# A nanobody against tubulin-specific chaperone A

The target was tubulin-specific chaperone A from the fungal order Cantharellales, possibly a single domain of it. The binding site lay on helices and mixed charged and hydrophobic side chains.

Target sequence: MSQHDIDNVRRQMKIKTGSVKRLWKEHNLYRQEALQLKVKHDKLVADGADEYDIKNAKKIWDEGEKMISDSENRLAKAIIELRELVVR

Starting nanobody: QVQLQESGGGLVQAGGSLRVSCAASGRTSDISVMAWFRQAPGKEREFLAAMGLADRARYGDSVRGRFTISRDYAKNSVDLQLDGLRPEDTAVYYCAAKEKGFRFGREEVYDYWGQGTQVTVSS

Backbone model:
């Protein structure tokens, strides 16, 4: 393996590590926001709020849960790609 | 505090291209989403594109396929490449940023805004 090849692999590892770190941060931020959306929804239910407001809060909370799942899948894929680079 | 500065606006002929840039300064480590909006005279501010921490771009329906957002996480900047420009794309283009959350297509969710850069498309 040439020095050029070694340098290229090191550069790819740095790039993919950065992506994994950012995906991890994004996933955690989505989890935090979804918890806040759940709290808001649950408070509307407990307060006996208008049914339209409760349904709207539920839709927003459901969107947050989908973003968690999506970011989790993307994070898992990024981790696999980084591990495959290291194994090579 | 985060400050946003747009640049790269100007006059361009219809069918042409332009790249607008936004640089963030200050406490930039807290920024999770950077986005572009525009406002034409007499119209409400319109969402164009956003990019979060994971390199995934999201676009407004009216500009999908013509505009491309990119983000440089090391430089804390976001660019919007404007291709296939038409006179109706004439507007002030605004950079926006938010600290957290996944919702990004509505202007009220953004914490920081730039002053805007004028893009004018002539016939």
């Amino acid at each position: 393996m040439s020095q050029h090849d070694i340098d290229n692999v090191r550069r790819q590892m740095k790039i993919k590590t950065g992506s994994v770190k950012r995906l991890w941060k994004e996933h955690n931020l989505y989890r935090q926001e979804a918890l806040q959306l759940k709290v808001k929804h649950d408070k509307l239910v407990a307060d006996g709020a208008d049914e339209y407001d409760i349904k709207n809060a539920k839709k927003i909370w459901d969107e947050g849960e989908k973003m968690i799942s999506d970011s989790e899948n993307r994070l898992a894929k990024a981790i696999i790609e980084l591990r495959e680079l290291v194994v090579r | 505090q985060v400050q946003l500065q747009e640049s790269g606006g100007g006059l361009v002929q219809a069918g042409g291209s332009l790249r607008v840039s936004c640089a963030a300064s200050g406490r930039t480590s807290d920024i999770s989403v950077m986005a572009w909006f525009r406002q034409a005279p007499g119209k409400e501010r319109e969402f164009l594109a956003a990019m979060g921490l994971a390199d995934r771009a999201r676009y407004g329906d009216s500009v999908r396929g013509r505009f491309t957002i990119s983000r440089d996480y090391a430089k804390n900047s976001v660019d919007l490449q404007l291709d296939g420009l038409r006179p109706e794309d004439t507007a002030v283009y605004y950079c926006a940023a938010k600290e957290k959350g996944f919702r990004f297509g509505r202007e009220e969710v953004y914490d920081y805004w730039g002053q805007g850069t004028q893009v004018t498309v002539s016939s």

Residues are numbered sequentially along each chain, without an antibody numbering scheme. All structures and binding changes were computed, and none was measured in the laboratory. Each candidate carried mutations in the binder and was compared with the template, the best design up to that point.

## CDR3 and CDR2 against the helices

The first candidate was E99L+F102Q. E99 had grazed target L29, while F102 lay against target Y30, E33, L37, E63, G64 and M67. The pair likely made the nanobody a looser binder, and the template stood. No reliable pose emerged, perhaps because glutamine filled this partly hydrophobic patch poorly.

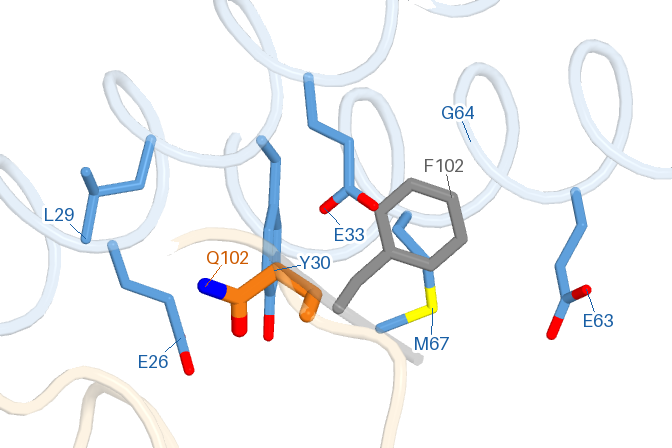
F102Q overlaid on the template's pose near target Y30, E33 and M67, with the old side chain gray, the new one orange and target residues blue. Each close-up shows one of several predicted models, with close polar atoms joined by dashes; the text follows the consensus of the predictions, so the two can differ.

In R56K+D111A, the original R56 had formed a salt bridge with target D70 while lying against the like-charged R74; D111 had no persistent contact. Once these were introduced, the predicted interaction strengthened, making this the template. K56 kept the bridge without approaching R74, possibly easing repulsion, although A111, still out of contact, may have contributed.

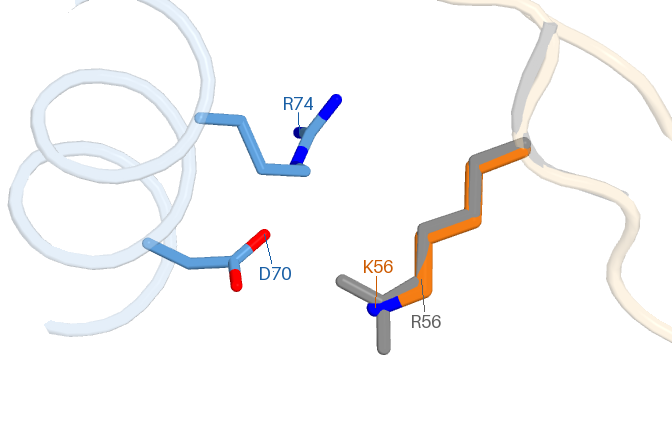
R56K beside target D70 and R74.

G52R+A54V enlarged two small CDR2 residues, which had brushed target E26 and rested on target L23, respectively. Predicted recognition was far poorer. The model could not place the binder confidently, suggesting little spare room here.

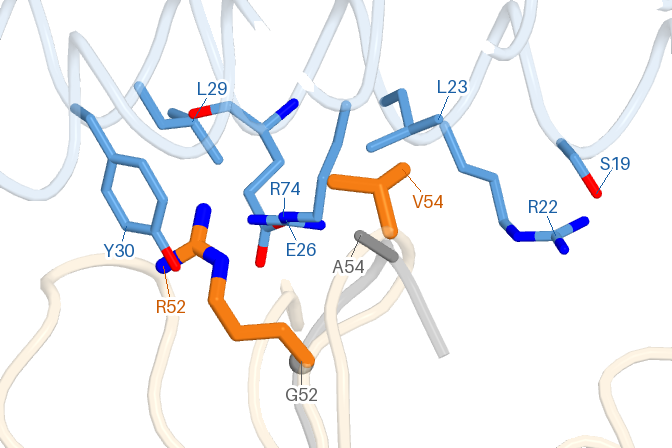
G52R+A54V overlaid on the template's pose near target R22, L23 and E26.

L53Y+K56I replaced a leucine packed against target R22, K25 and E26, along with the lysine bridging to target D70. The resulting binder was expected to grip far less firmly. No dependable pose was found; isoleucine could not supply the salt bridge, and tyrosine may have fitted badly.

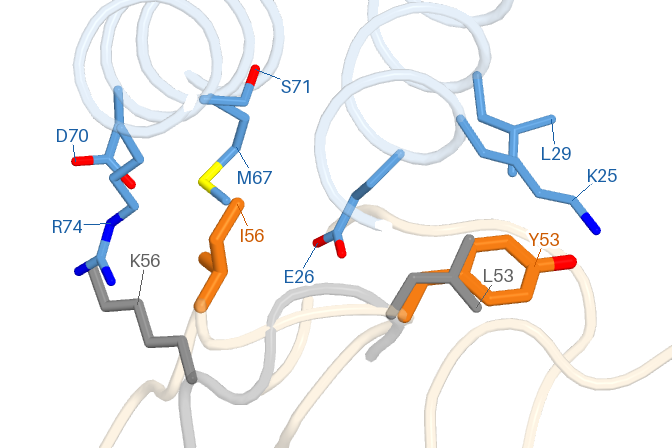
L53Y+K56I near target K25, E26 and D70.

## The surface around target K25, L29 and E33

S32P+K56R+K100T+G101V altered all three loops. S32 and K100 had skimmed target L29, with K100 also near Q36; K56 bridged to target D70, and the G101 backbone hydrogen-bonded to target E33. The model indicated a stronger interface, and this candidate became the template.

P32 packed on L29, T100 on E33, and V101 on L29, Y30 and E33 while keeping the backbone bond. The restored R56 bridged both E26 and D70, hydrogen-bonded to Y30 and lay against M67 and R74. Binder D30 gained a backbone bond to target K25, while binder D55 lost its bridge to target R22. Broader packing plausibly helped, but no mutation could be credited alone.

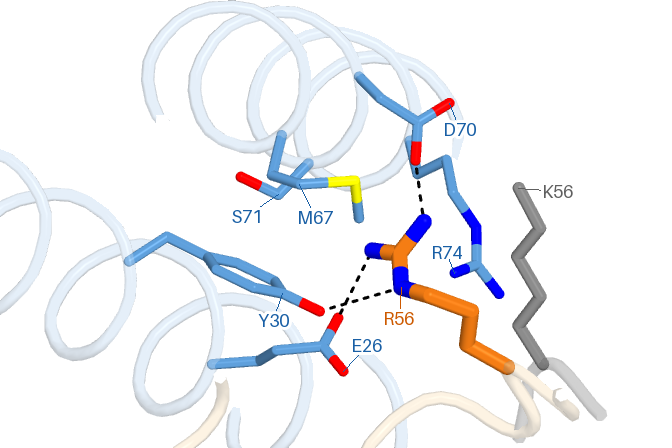
K56R among target E26, Y30, M67, D70 and R74.

D30N+T100I changed the aspartate touching target R22 and K25 and the threonine on target E33. It likely made the nanobody a far looser binder. Without a reliable pose, the cause was uncertain, though losing negative charge beside two basic residues may have mattered.

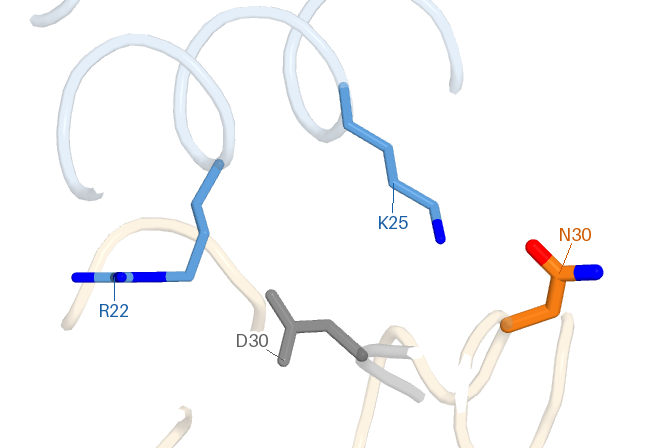
D30N overlaid on the template's pose beside target R22 and K25.

S29D+E108S involved two residues without lasting target contacts in the template. With both introduced, the computed interaction strengthened, and they were carried forward. D29 formed a salt bridge with target K25 while S108 stayed clear, making charge pairing the likelier explanation.

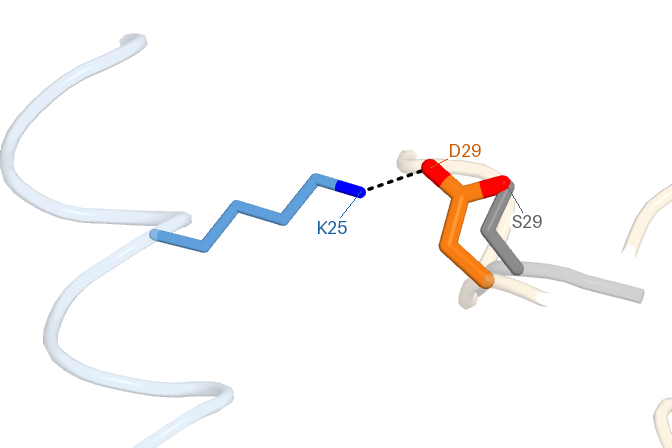
S29D beside target K25.

## Packing at binder positions 53, 54 and 101

L53R+A54L+R56I+V101G altered the packing on target R22, K25 and E26 (L53), on L23 (A54) and on L29 and Y30 (V101), as well as the R56 salt bridges. Modelled recognition was far poorer, with no credible pose. Positive charge near R22 and K25, crowding or lost contacts could each have been responsible.

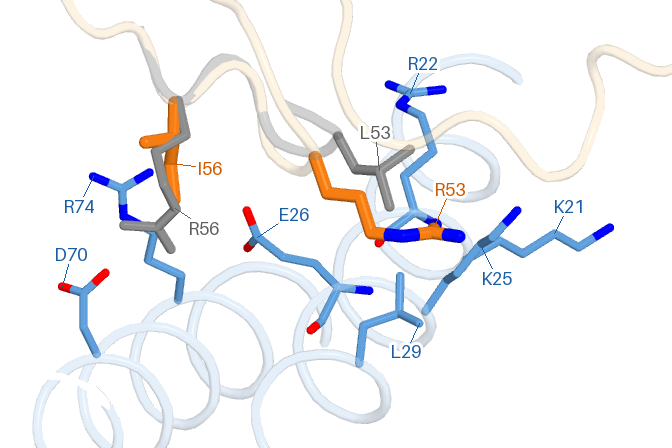
L53R+R56I overlaid on the template's pose near target R22, K25, E26 and D70.

A54I+V101F put larger hydrophobic residues where alanine had met target L23 and valine had met target L29 and Y30. This yielded a far weaker predicted grip. The binder had no well-defined placement, consistent with one or both sites being too tight.

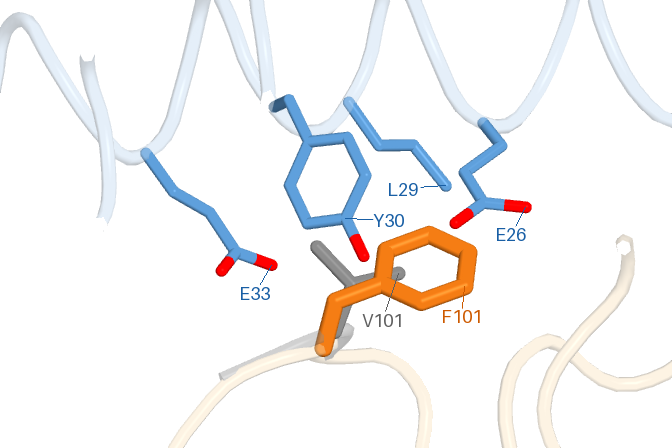
V101F near target E26, L29, Y30 and E33.

L53F+F102H changed the leucine on target R22, K25 and E26 and the phenylalanine spanning target Y30, L37 and M67. The model indicated a much weaker interface. F53 additionally reached L29, but H102 no longer touched M67, and binder D29 lost its bridge to K25. The bulkier F53 may have displaced CDR1, while histidine offered less hydrophobic surface.

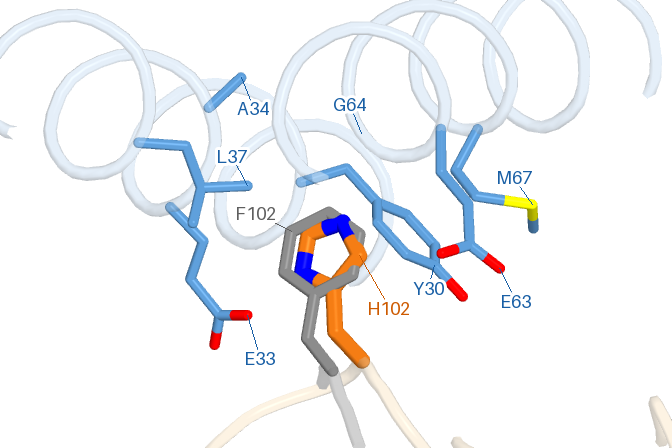
F102H among target Y30, E33, L37 and M67.

L53Y+V101E revisited that leucine and the valine on target L29 and Y30. It likely made the nanobody a far looser binder. No trustworthy pose remained; glutamate near target E26 and E33 might have been repelled, and tyrosine was again suspect.

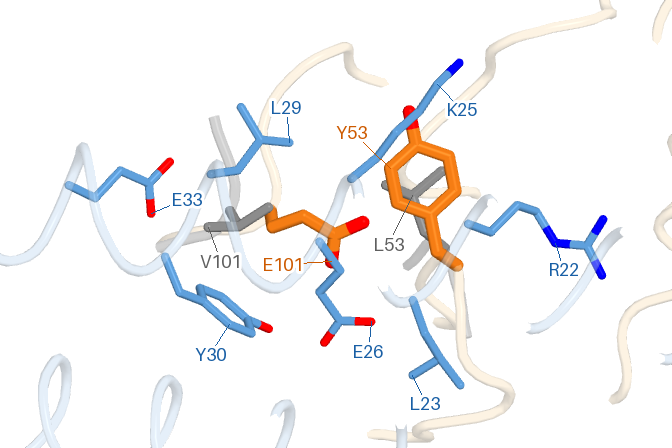
L53Y+V101E near target R22, K25, E26, L29 and E33.

## The interface periphery and target E63

A57T+V109G changed residues with no stable target contact. Once they were introduced, the predicted interaction strengthened, giving a new template. Neither new residue engaged the target, but binder V101 gained a backbone bond to Y30, and F102 shifted from packing on Y30, E33 and M67 toward I60 and E63. The contacts did not clearly explain the gain, which may have been indirect.

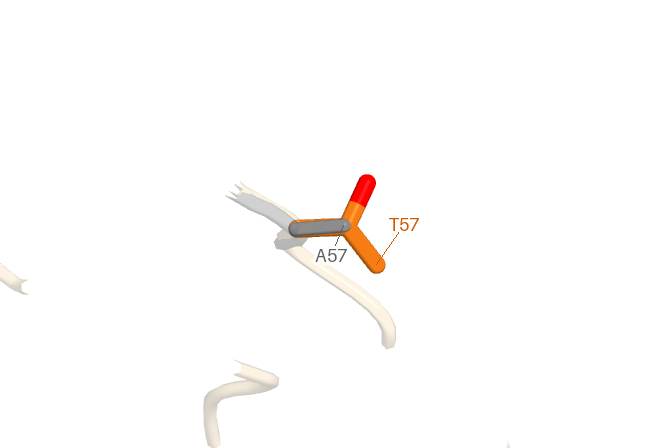
A57T, with no target residue close enough to be drawn.

T100N+R103H replaced the threonine on target E33 and the arginine salt-bridged to target E63. In this variant, computed recognition was far poorer. N100 still touched E33, but H103 lost contact and F102 withdrew from I60 and E63. Histidine, shorter and mostly uncharged, probably could not substitute for arginine.

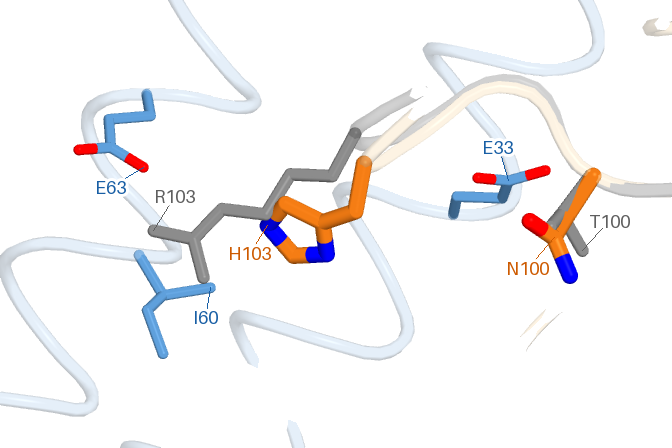
T100N+R103H near target E33, I60 and E63.

## Binder position 56 and its neighbors

L53I+A54L+R56I+T100R altered the CDR2 residues contacting target R22, L23, E26 and D70, plus the threonine on target E33. By now, the A54 backbone also bonded to target R74. The binder was expected to grip far less firmly and had no confident placement. Crowding at 54 and lost charge at 56 were plausible but inseparable causes.

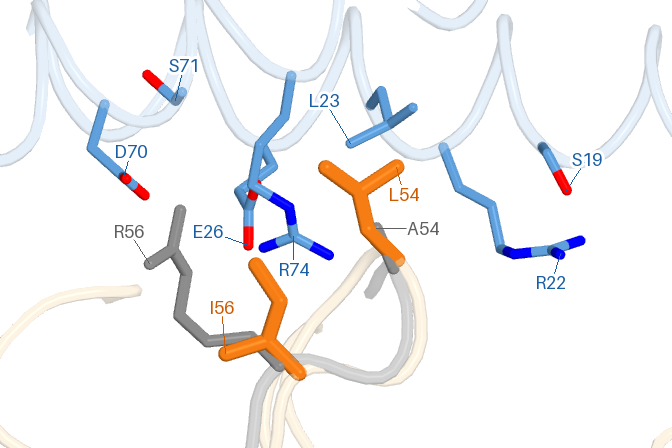
A54L+R56I overlaid on the template's pose near target L23, E26, D70 and R74.

D29T+R56F exchanged the residues bridging to target K25 and to target E26 and D70, respectively. The model indicated a greatly weakened interface. T29 made no lasting contact, F56 touched only M67, and binder D30 let go of R22 and K25. Hydrophobic packing apparently did not compensate for the lost charge pairs.

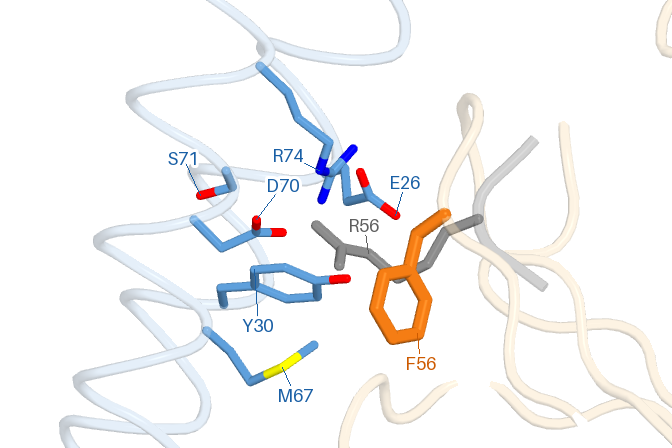
R56F among target E26, M67, D70 and R74.

R56P+R58I+F102L+R103G replaced the arginines bridging to target E26 and D70 (R56) and E63 (R103), the noncontacting R58, and the phenylalanine on target L37 and I60. It likely made the nanobody a far looser binder. P56 packed on E26 and M67, I58 stayed clear, L102 covered much of the original phenylalanine patch, and G103 made only a backbone bond to E63. The missing salt bridges were the likeliest cause.

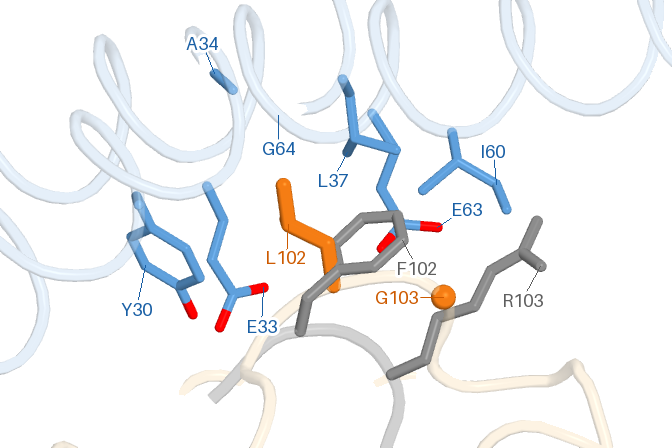
F102L+R103G among target Y30, E33, L37, I60 and E63.

## The assembled interface

The best design was the template produced by A57T+V109G. It carried S29D+S32P+A57T+K100T+G101V+E108S+V109G+D111A, with position 56 back at arginine. Its interface was modelled confidently, and its predicted binding was far better than that of the starting nanobody.

Final sequence: QVQLQESGGGLVQAGGSLRVSCAASGRTDDIPVMAWFRQAPGKEREFLAAMGLADRTRYGDSVRGRFTISRDYAKNSVDLQLDGLRPEDTAVYYCAAKETVFRFGRESGYAYWGQGTQVTVSS

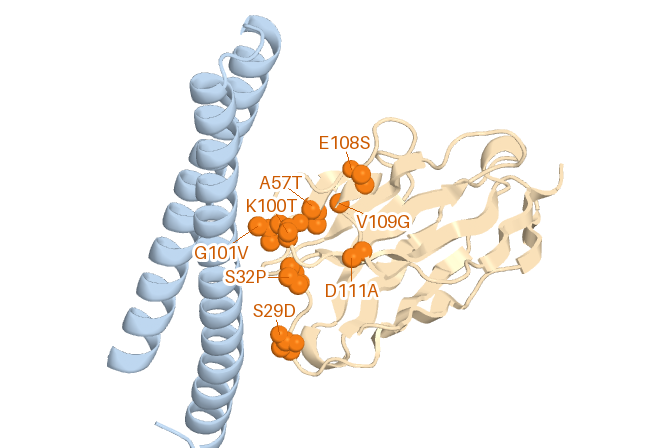
The final complex, with the target pale blue, the binder pale orange and side chains that differ from the start shown as orange spheres.

The predictions favored a binder that matched the target's charges around a closely fitting hydrophobic center. They favored aspartates at binder 29 and 30, facing target K25 and R22; arginine or lysine at 56, facing D70, with arginine also reaching E26; and arginine at 103, facing E63. For packing, they favored proline at 32 on target L29, leucine at 53 along R22, K25 and E26, alanine at 54 on L23, threonine at 100 on E33, valine at 101 on L29 and Y30, and phenylalanine at 102 against L37, I60 and G64.

Because mutations were always combined, these preferences remain inferences. The predictions argued against enlarging 52 or 54, replacing L53, putting bulk or negative charge at 101, making 102 more polar, and removing the charges at 29, 30, 56 or 103.